The binder in this review is a nanobody, and the surface it covers on a bacterial DUF5615 domain-containing protein is mostly one side of a helix. Charged and hydrophobic side chains mix along that side, with loops, a short stretch of strand and part of another helix around it. All structures and outcomes here reflect a model's prediction of the interface, and none was measured in a laboratory.

Target sequence: MKIYADENIERSIVEGLRRRRIEVISARELGYHGKSDEFHIKKASELKAVILTHDVDFIKMAQEAKANHCGIIFSHPKNVTIGQCIRDVELIVSILTDEDMQNHIEFL

Starting nanobody: QVQLVESGGGLVQAGGSLRLSCAASGSLSNIDSYGWYRQAPGKERELVAAILRGGTKLYADSVKGRFTISRDNAKNTVYLQMNSLKPEDTAVYYCNFFELDDNNDYDYATDYWGKGTPVTVSS

Here is the predicted structure of the unmutated complex.
Amino acid sequence: MKIYADENIERSIVEGLRRRRIEVISARELGYHGKSDEFHIKKASELKAVILTHDVDFIKMAQEAKANHCGIIFSHPKNVTIGQCIRDVELIVSILTDEDMQNHIEFL
Amino acid sequence: QVQLVESGGGLVQAGGSLRLSCAASGSLSNIDSYGWYRQAPGKERELVAAILRGGTKLYADSVKGRFTISRDNAKNTVYLQMNSLKPEDTAVYYCNFFELDDNNDYDYATDYWGKGTPVTVSS
């Protein structure tokens, strides 16, 4: 399972997940600053990656557009710490398959 | 100083049920998450059930509908109810508690593992 971290995901989360041997594609590292949520959803789908985001607007767009996606993990920026996010993503990646995540949204 | 004590394993016929328990001996202050893993002979350890920090329960496809994870925070105990057991469920089962430090920092978090409890499902 690949993770596509949007530009708002903390560098510490990206690095922590990689230390746990999780493949993370960072929108910030690819220079995708200022891109729309629609761009990120499309890019993650092309990469067959699960989106990790703090932005509730991804959830609204995915639900309203009814577009297919490879999965979304929502981490609330005020209720979920860096450590909690890394641990919960690690558990999700360890137990759920790419098929389980198809068009699925996991709220942390 | 903290020790996890697993119990409830044993020999059971296919179609039977077992309830695994894992209790912490000692004081844990900042438990983030819980998991049940299993390891069959010659295979890698796999996560079969977990409870996320927000209480969401996750199950591997191989056990969905048959296994139920639960916790009793007052007793620092996690359970795995295993129903409709199959020979493929034969493994050593391990519980895992994950404790974040006082700052909820993953880099200084501590994994606590039990010694494992063997489960054998005969045909």
């Amino acid at each position: 399972m690949k993770i596509y971290a949007d530009e708002n995901i903390e560098r510490s989360i990206v690095e922590g997940l990689r230390r746990r041997r999780i493949e993370v594609i960072s929108a910030r590292e690819l220079g995708y600053h200022g891109k729309s949520d629609e761009f990120h959803i499309k890019k993650a789908s092309e990469l067959k990656a699960v989106i990790l985001t703090h932005d509730v607007d991804f959830i609204k767009m995915a639900q309203e557009a009814k577009a297919n996606h490879c999965g979304i993990i929502f981490s609330h920026p005020k209720n979920v710490t860096i450590g909690q996010c890394i641990r919960d993503v690690e558990l999700i990646v360890s137990i759920l398959t790419d098929e389980d995540m198809q068009n699925h949204i996991e709220f942390l | 100083q903290v020790q996890l004590v697993e119990s409830g394993g044993g020999l059971v016929q296919a179609g039977g049920s077992l309830r695994l328990s894992c209790a912490a001996s000692g004081s844990l202050s900042n438990i983030d998450s819980y998991g049940w893993y299993r390891q069959a002979p010659g295979k890698e350890r796999e996560l079969v059930a977990a409870i996320l920090r927000g209480g969401t329960k996750l199950y591997a496809d191989s056990v969905k509908g048959r296994f139920t994870i639960s916790r009793d925070n007052a007793k620092n105990t996690v359970y795995l109810q295993m129903n409709s057991l199959k020979p493929e469920d034969t493994a050593v089962y391990y519980c895992n508690f994950f404790e974040l430090d006082d700052n909820n920092d993953y880099d200084y978090a501590t994994d606590y593992w039990g010694k494992g409890t063997p489960v054998t499902v005969s045909s």

Residues are numbered sequentially along each chain, not by an antibody scheme. At the start, the binder's CDR2 lies over the target's Asp88, Leu91, Ile92 and Ile95. CDR3 reaches Arg19, Arg20 and the helix around Arg87, which CDR1 also touches. Each round modifies the best design so far and is judged against it.

## Round 1: Position 59

Changing tyrosine 59 to tryptophan in CDR2 gives a design that is predicted to bind more weakly. Either ring only grazes the target's Ile95 and Leu96, and the binder's Asp32 gains a hydrogen bond to the target's Gln84. These contacts do not explain the decline.

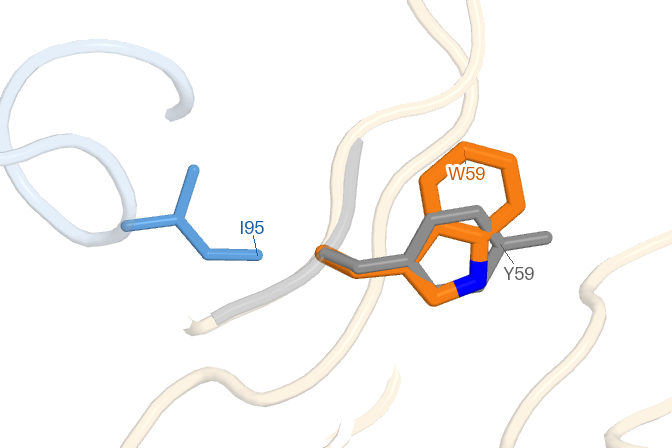
Tyrosine 59 to tryptophan near the target's Ile95, with the old side chain gray, the new one orange and target residues blue. The close-ups each come from a single predicted structure, whose polar contacts are dashed; some don't hold up in repeat predictions, and the text doesn't count them.

## Round 2: Positions 56 and 98

With threonine 56 to histidine in CDR2 and phenylalanine 98 to aspartate in CDR3, the design is far less likely to bind, by the model. Thr56 only skims the target's Glu106 and Phe107, while Phe98 rests against its Arg87. The variant cannot be placed reliably, so its contacts are unknown, and neither replacement can be singled out.

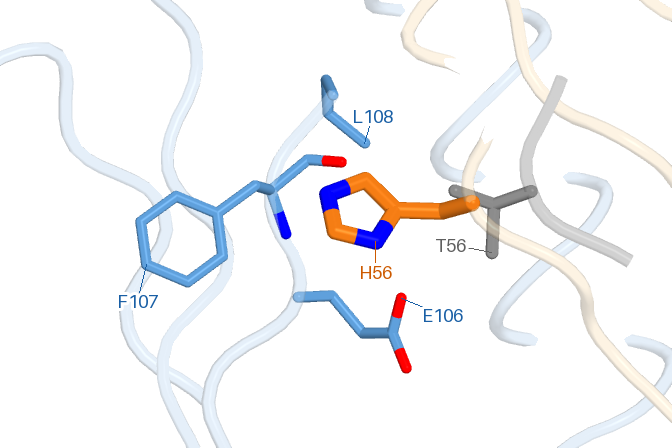
Threonine 56 to histidine, with the target's Glu106, Phe107 and Leu108.

## Round 3: Position 106

Tyrosine 106 to arginine, in CDR3, is expected to make a weaker binder. The tyrosine lies against the target's Arg20, Gly83, Ile86 and Arg87 and hydrogen bonds to Arg20 and Glu90. Arginine holds no lasting contact, perhaps because the target's arginines repel it. A new salt bridge from the binder's Asp107 to Arg20 does not appear to compensate.

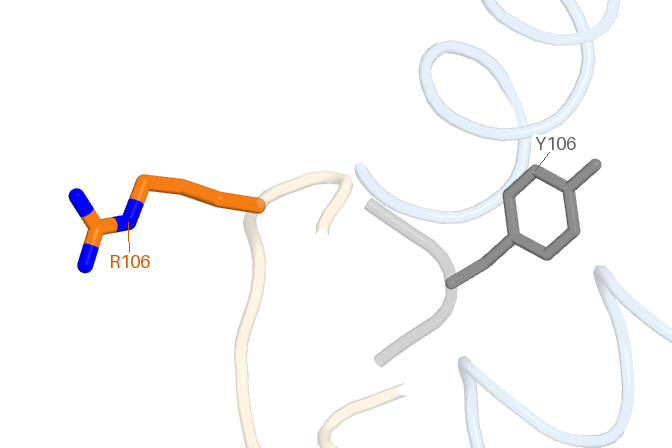
Tyrosine 106 to arginine, with the old binder laid onto the new pose and no target residue close enough to draw.

## Round 4: Position 58

When CDR2 takes leucine 58 to tyrosine, predicted binding becomes much weaker. Leucine sits on the target's Ile92 and Ile95. Tyrosine keeps Ile95 and reaches Leu96 and Glu106, hydrogen bonding to the latter, but leaves Ile92. Although other polar contacts form, the binder's Lys64 loses its salt bridge to the target's Asp100, and its Tyr106 parts from Arg20. Such distant changes suggest that the larger ring shifts the whole binder.

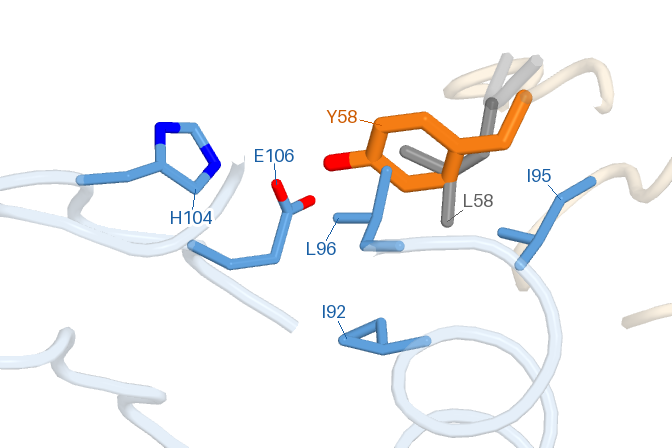
Leucine 58 to tyrosine, with the target's Ile92, Ile95, Leu96, His104 and Glu106.

## Round 5: Position 54

The design with glycine 54 to arginine, in CDR2, is predicted to bind more tightly. Glycine makes no consistent contact, whereas arginine's long side chain reaches the target's Leu108, probably covering surface that was unused. The binder's Leu100 also settles against the target's Gln84, while its Arg53 loses a hydrogen bond to that residue. Arg54 is carried forward.

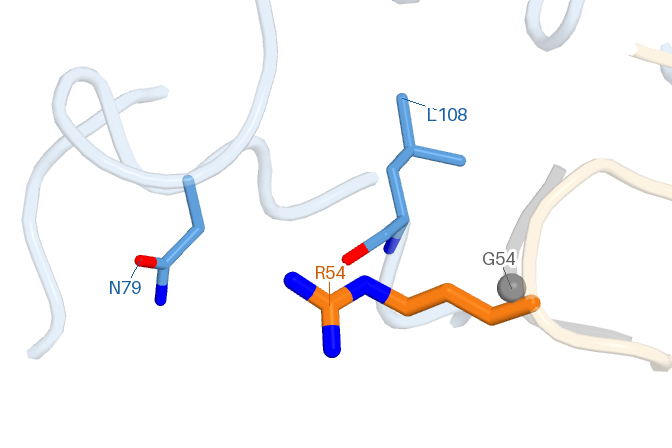
Glycine 54 to arginine, with the target's Asn79 and Leu108.

## Round 6: Positions 52 and 106

Together, leucine 52 to valine in CDR2 and tyrosine 106 to phenylalanine in CDR3 yield what is expected to be a weaker binder. Valine keeps the target's Leu91 but falls short of Asp88 and Ile92. Phenylalanine preserves the ring's packing but has no hydroxyl to bond with Glu90. Either loss could matter, and the design declines despite a new salt bridge from the binder's Arg53 to Asp88.

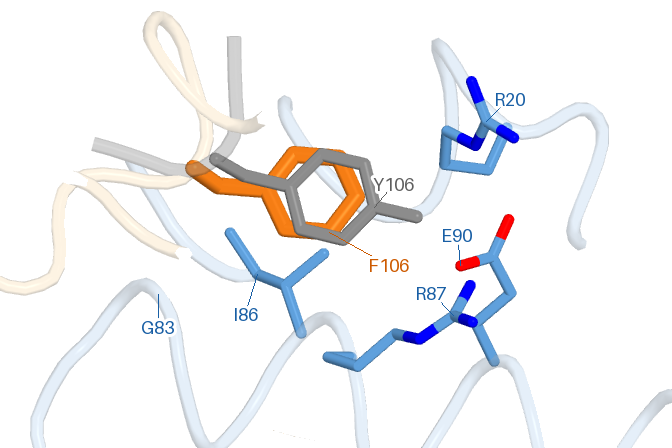
Tyrosine 106 to phenylalanine, with the target's Arg20, Gly83, Ile86, Arg87 and Glu90.

## Round 7: Position 96

Asparagine 96 to tryptophan, at the base of CDR3, makes binding much less likely, by the model. Asparagine hydrogen bonds to the target's Arg87. Tryptophan instead presses against Arg87 and Leu91, and the binder's Asp111 forms a salt bridge with Arg87. The bulky ring seems a poor exchange for a small polar partner.

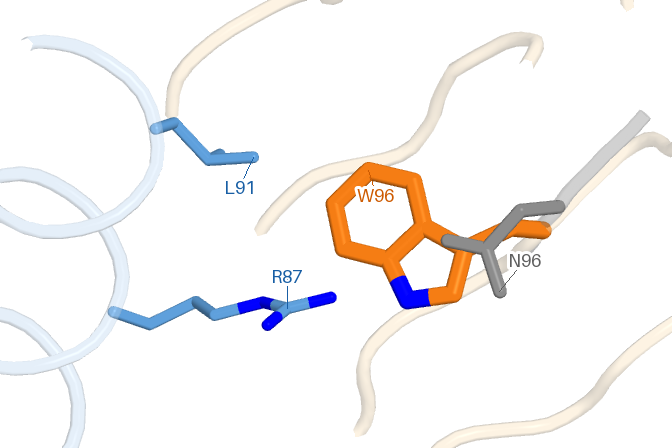
Asparagine 96 to tryptophan, with the target's Arg87 and Leu91.

## Round 8: Position 96

With asparagine 96 to arginine, the nanobody is predicted to bind more weakly. The hydrogen bond to the target's Arg87 disappears, and the new side chain merely brushes Glu90. The binder's Asp32 pairs with Arg87, and its Phe98 touches Leu91. Both replacements at 96 add length and remove the same bond, which suggests that asparagine's compact fit matters.

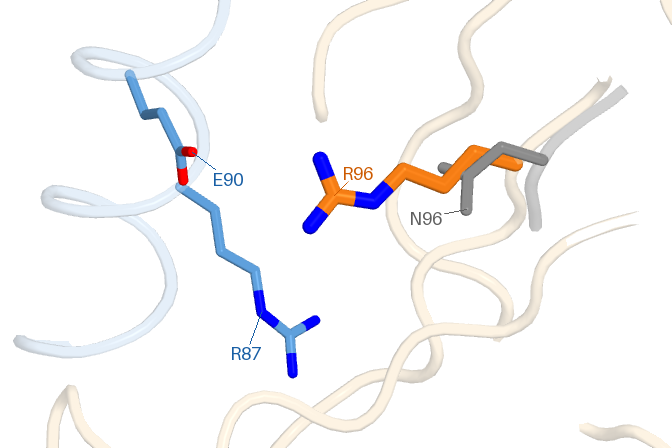
Asparagine 96 to arginine, with the target's Arg87 and Glu90.

## Round 9: Position 58

A weaker binder is expected from leucine 58 to proline. In the best design so far, this leucine spans the target's Ile92, Ile95 and Leu96. Proline reaches only Ile95 and may also constrain the CDR2 backbone. Like tyrosine, it gives up Ile92, so leucine's shape probably suits this hydrophobic patch.

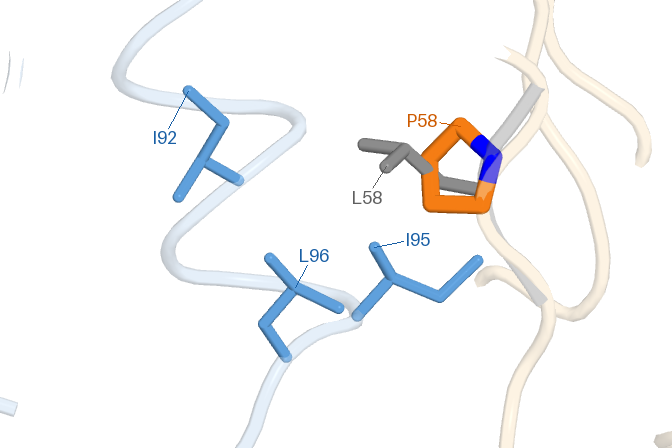
Leucine 58 to proline, with the target's Ile92, Ile95 and Leu96.

## Round 10: Position 52

For leucine 52 to phenylalanine, the prediction is much weaker binding. The ring retains leucine's contacts with the target's Asp88, Leu91 and Ile92 and extends to Leu108. The binder's Arg54, however, moves off Leu108 and onto Asn79. Phenylalanine may be crowding its neighbor, and the extra packing by the binder's Leu58 and Ala60 does not appear to help.

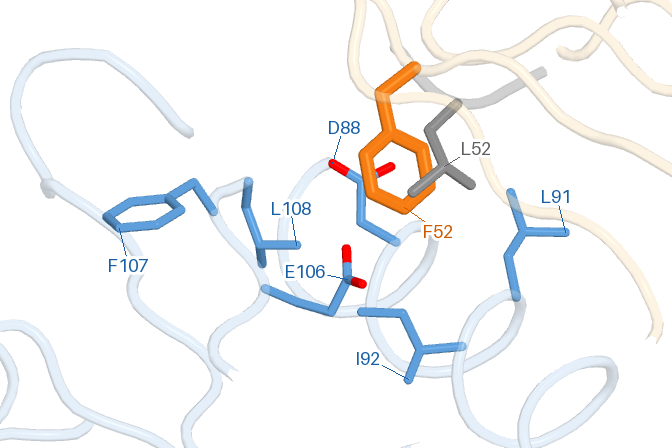
Leucine 52 to phenylalanine, with the target's Asp88, Leu91, Ile92 and Glu106 through Leu108.

## Round 11: Position 33

Serine 33 to glutamine, in CDR1, leaves the design far less likely to bind, by the model. Both side chains hydrogen bond to the target's Arg87, and glutamine also lies against Leu91. The binder's Leu52 loses Leu91 and Ile92, although new contacts form elsewhere. The longer side chain plausibly takes up room that the binder needs to sit close to the helix.

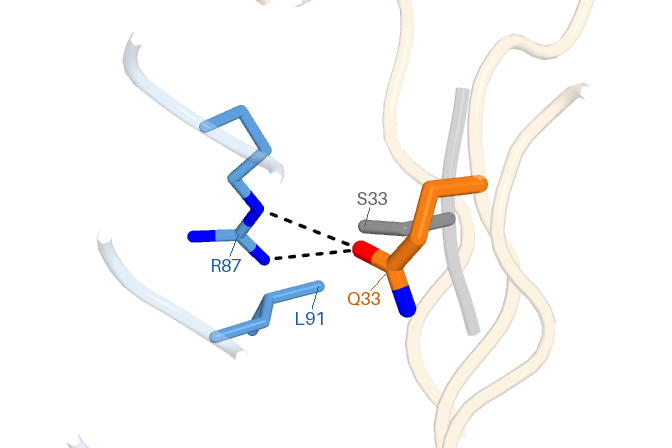
Serine 33 to glutamine, with the target's Arg87 and Leu91.

## Round 12: Position 98

The variant with phenylalanine 98 to glutamine is expected to be a much weaker binder. Ring packing against the target's Arg87 gives way to a hydrogen bond. The binder's Asn96 loses its own bond to Arg87, and CDR2 rearranges, with Leu52 leaving Leu91 and Ile92. An aromatic face suits arginine's flat, charged end and may help hold it in position.

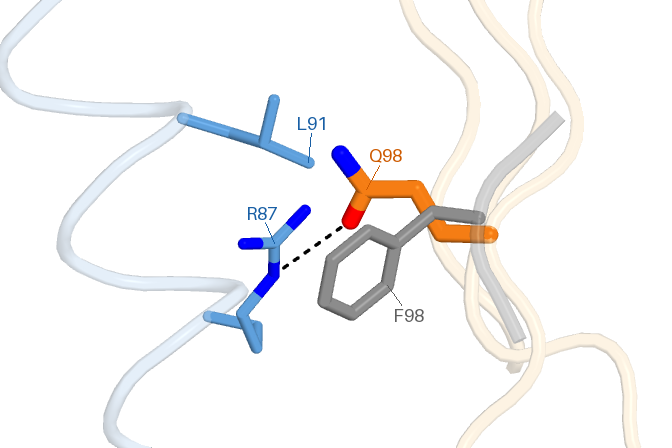
Phenylalanine 98 to glutamine, with the target's Arg87 and Leu91.

## Round 13: Position 52

After leucine 52 to threonine, the design is predicted to bind about as tightly as before. Leucine lies against the target's Asp88, Leu91 and Ile92, while threonine only grazes Asp88 and Leu91. The binder's Leu58 picks up Leu91 and its Arg53 hydrogen bonds to Gln84, which may offset the loss. This position seems to accept less bulk more readily than more, but Leu52 stays.

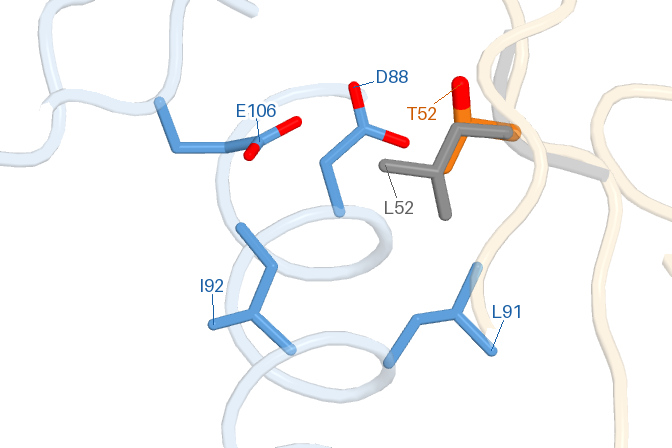
Leucine 52 to threonine, with the target's Asp88, Leu91, Ile92 and Glu106.

## Round 14: Position 33

By the model, serine 33 to lysine makes the nanobody far less likely to bind. No dependable pose emerges, so the new contacts cannot be read. Lysine would put a long, positive side chain where serine bonds to the target's positive Arg87. Together with the glutamine result, this suggests there is little spare room here.

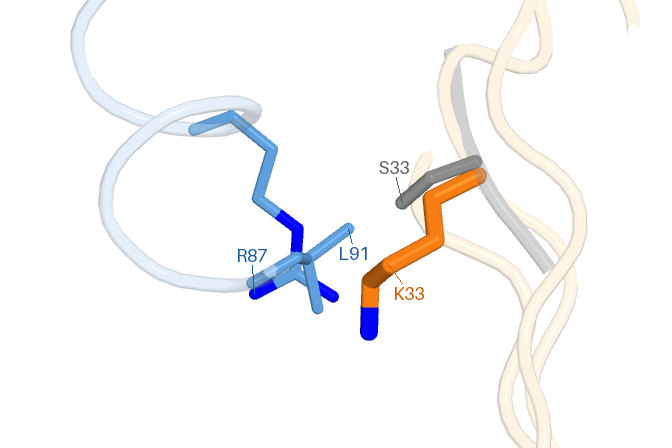
Serine 33 to lysine, laid onto the earlier design's pose, with the target's Arg87 and Leu91.

## Round 15: Position 98

With phenylalanine 98 to glutamate, the design is predicted to bind much more weakly. Glutamate trades the ring's packing for a salt bridge to the target's Arg87. CDR2 shifts again, with the binder's Leu52 losing Ile92 and its Arg54 losing Leu108. As with glutamine, a chemically sensible polar contact apparently cannot do the ring's job.

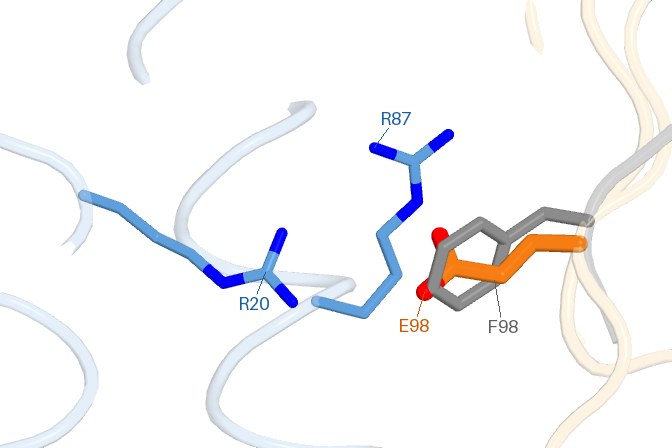
Phenylalanine 98 to glutamate, with the target's Arg20 and Arg87.

## Round 16: Positions 53 and 100

Combining arginine 53 to lysine in CDR2 with leucine 100 to histidine in CDR3 is expected to give a weaker binder. Lysine still lies against the target's Gln84, and histidine, like leucine, covers Gly83 and Gln84. The binder's Leu52 loses Ile92 while other contacts appear. Nothing here clearly explains the result or ties it to either replacement.

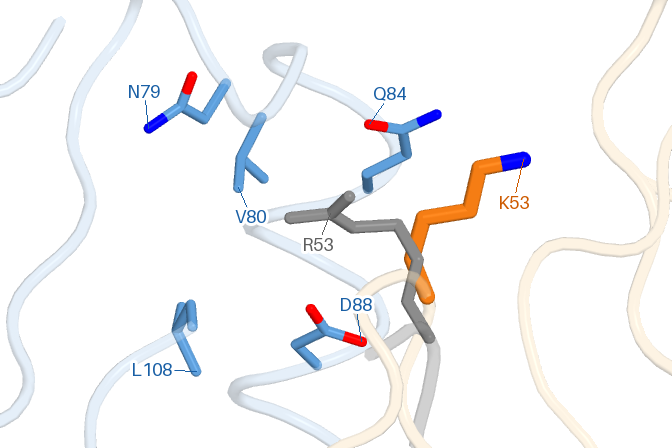
Arginine 53 to lysine, with the target's Asn79, Val80, Gln84, Asp88 and Leu108.

## Round 17: Position 106

Tyrosine 106 to glutamate lowers the likelihood of binding, by the model. Glutamate forms a salt bridge with the target's Arg19 and still touches Arg20 and Ile86, but the packing on Arg87 and the hydrogen bond to Glu90 are gone. Neither charge matches tyrosine here, probably because it supplies both a broad ring and a hydroxyl.

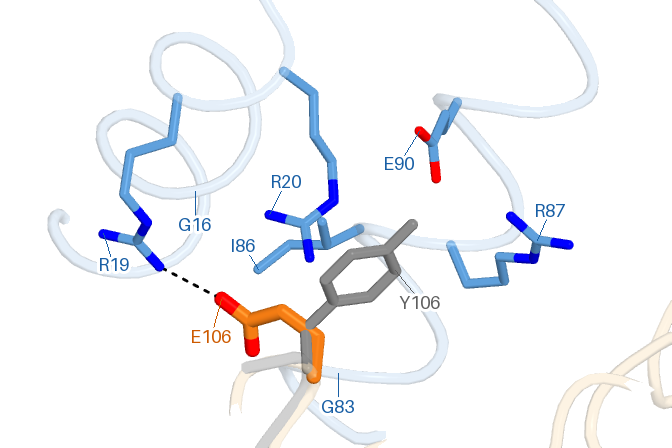
Tyrosine 106 to glutamate, with the target's Arg19, Arg20, Ile86, Arg87, Glu90 and nearby glycines.

## Round 18: Positions 104 and 108

With asparagine 104 to aspartate and tyrosine 108 to aspartate, both in CDR3, the design is expected to be a stronger binder. Asn104 simply rests on the target's Thr81. Asp104 adds hydrogen bonds to Thr81 and to the backbone of Ile82 and Gly83, where the helix begins. Exposed backbone amides at the start of a helix generally welcome a negative charge.

The binder's position 108 makes no persistent contact in either form, and its Arg54 gains packing on the target's Asn79 and Val80. Asp104 offers the more visible explanation, but neither replacement is tested alone. Both are carried forward.

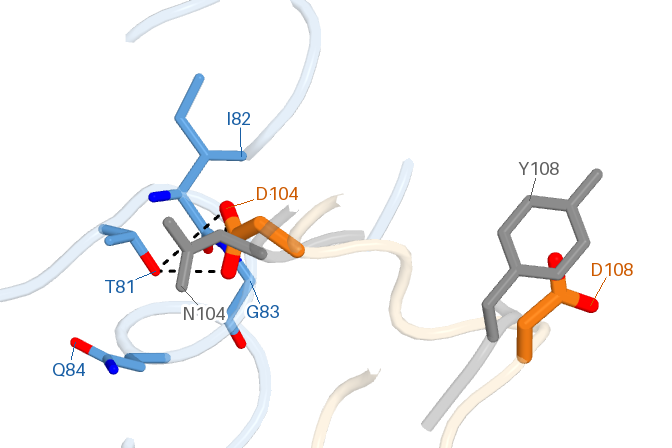
Asparagine 104 to aspartate and tyrosine 108 to aspartate, with the target's Thr81, Ile82, Gly83 and Gln84.

## Round 19: Position 53

Arginine 53 to asparagine produces a design predicted to bind more tightly. Asparagine keeps the packing on the target's Gln84 and the hydrogen bond from the binder's backbone to Asp88, while giving up Val80. It gains no contact, so the reason is unclear. A shorter, neutral side chain may sit more comfortably beside the binder's Arg54. Asn53 is retained.

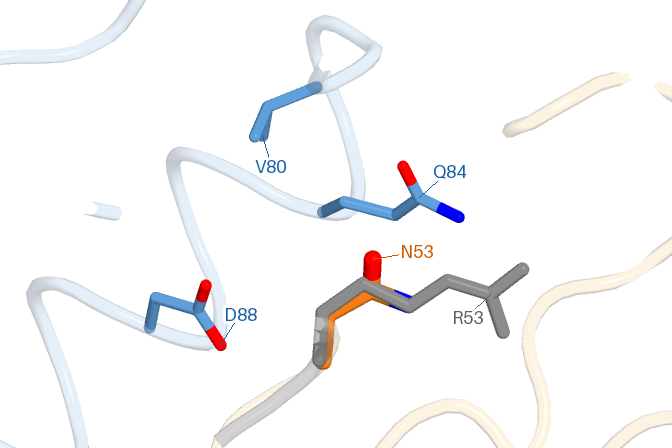
Arginine 53 to asparagine, with the target's Val80, Gln84 and Asp88.

## What this target wants

The best design overall comes from round 19 and carries Asn53, Arg54, Asp104 and Asp108. It is predicted to bind far more tightly than the starting nanobody, and its interface is modelled with confidence.

Final nanobody: QVQLVESGGGLVQAGGSLRLSCAASGSLSNIDSYGWYRQAPGKERELVAAILNRGTKLYADSVKGRFTISRDNAKNTVYLQMNSLKPEDTAVYYCNFFELDDNDDYDDATDYWGKGTPVTVSS

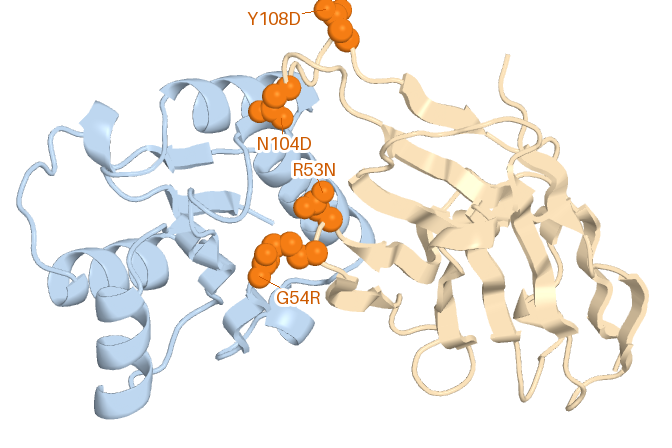
The final complex, with the target pale blue, the binder pale orange and side chains that differ from the start as orange spheres.

The predictions favor a close fit around the target's Arg87, with small polar side chains at the binder's positions 33 and 96 and an aromatic ring at 98. Tyrosine is favored at 106, where it lies across the target's Arg20, Ile86 and Arg87 and bonds to Glu90.

In CDR2, the predictions favor leucine at 58 over the target's Ile92 and Ile95, and leucine or threonine at 52. They prefer asparagine at 53, followed by arginine at 54 reaching the target's Asn79, Val80 and Leu108. At the start of the helix they favor aspartate at 104, though only tested alongside aspartate at 108. The final design also retains salt bridges from its Lys64 to the target's Asp100 and from its Asp107 to Arg19, though neither position is varied.

The changes to avoid, on these predictions, are longer side chains at 33 or 96, aromatic bulk at 52 or 58, proline at 58, and polar or charged substitutes for the rings at 98 and 106. A new salt bridge or hydrogen bond is a poor guide by itself, since on this surface it often comes with the loss of existing packing.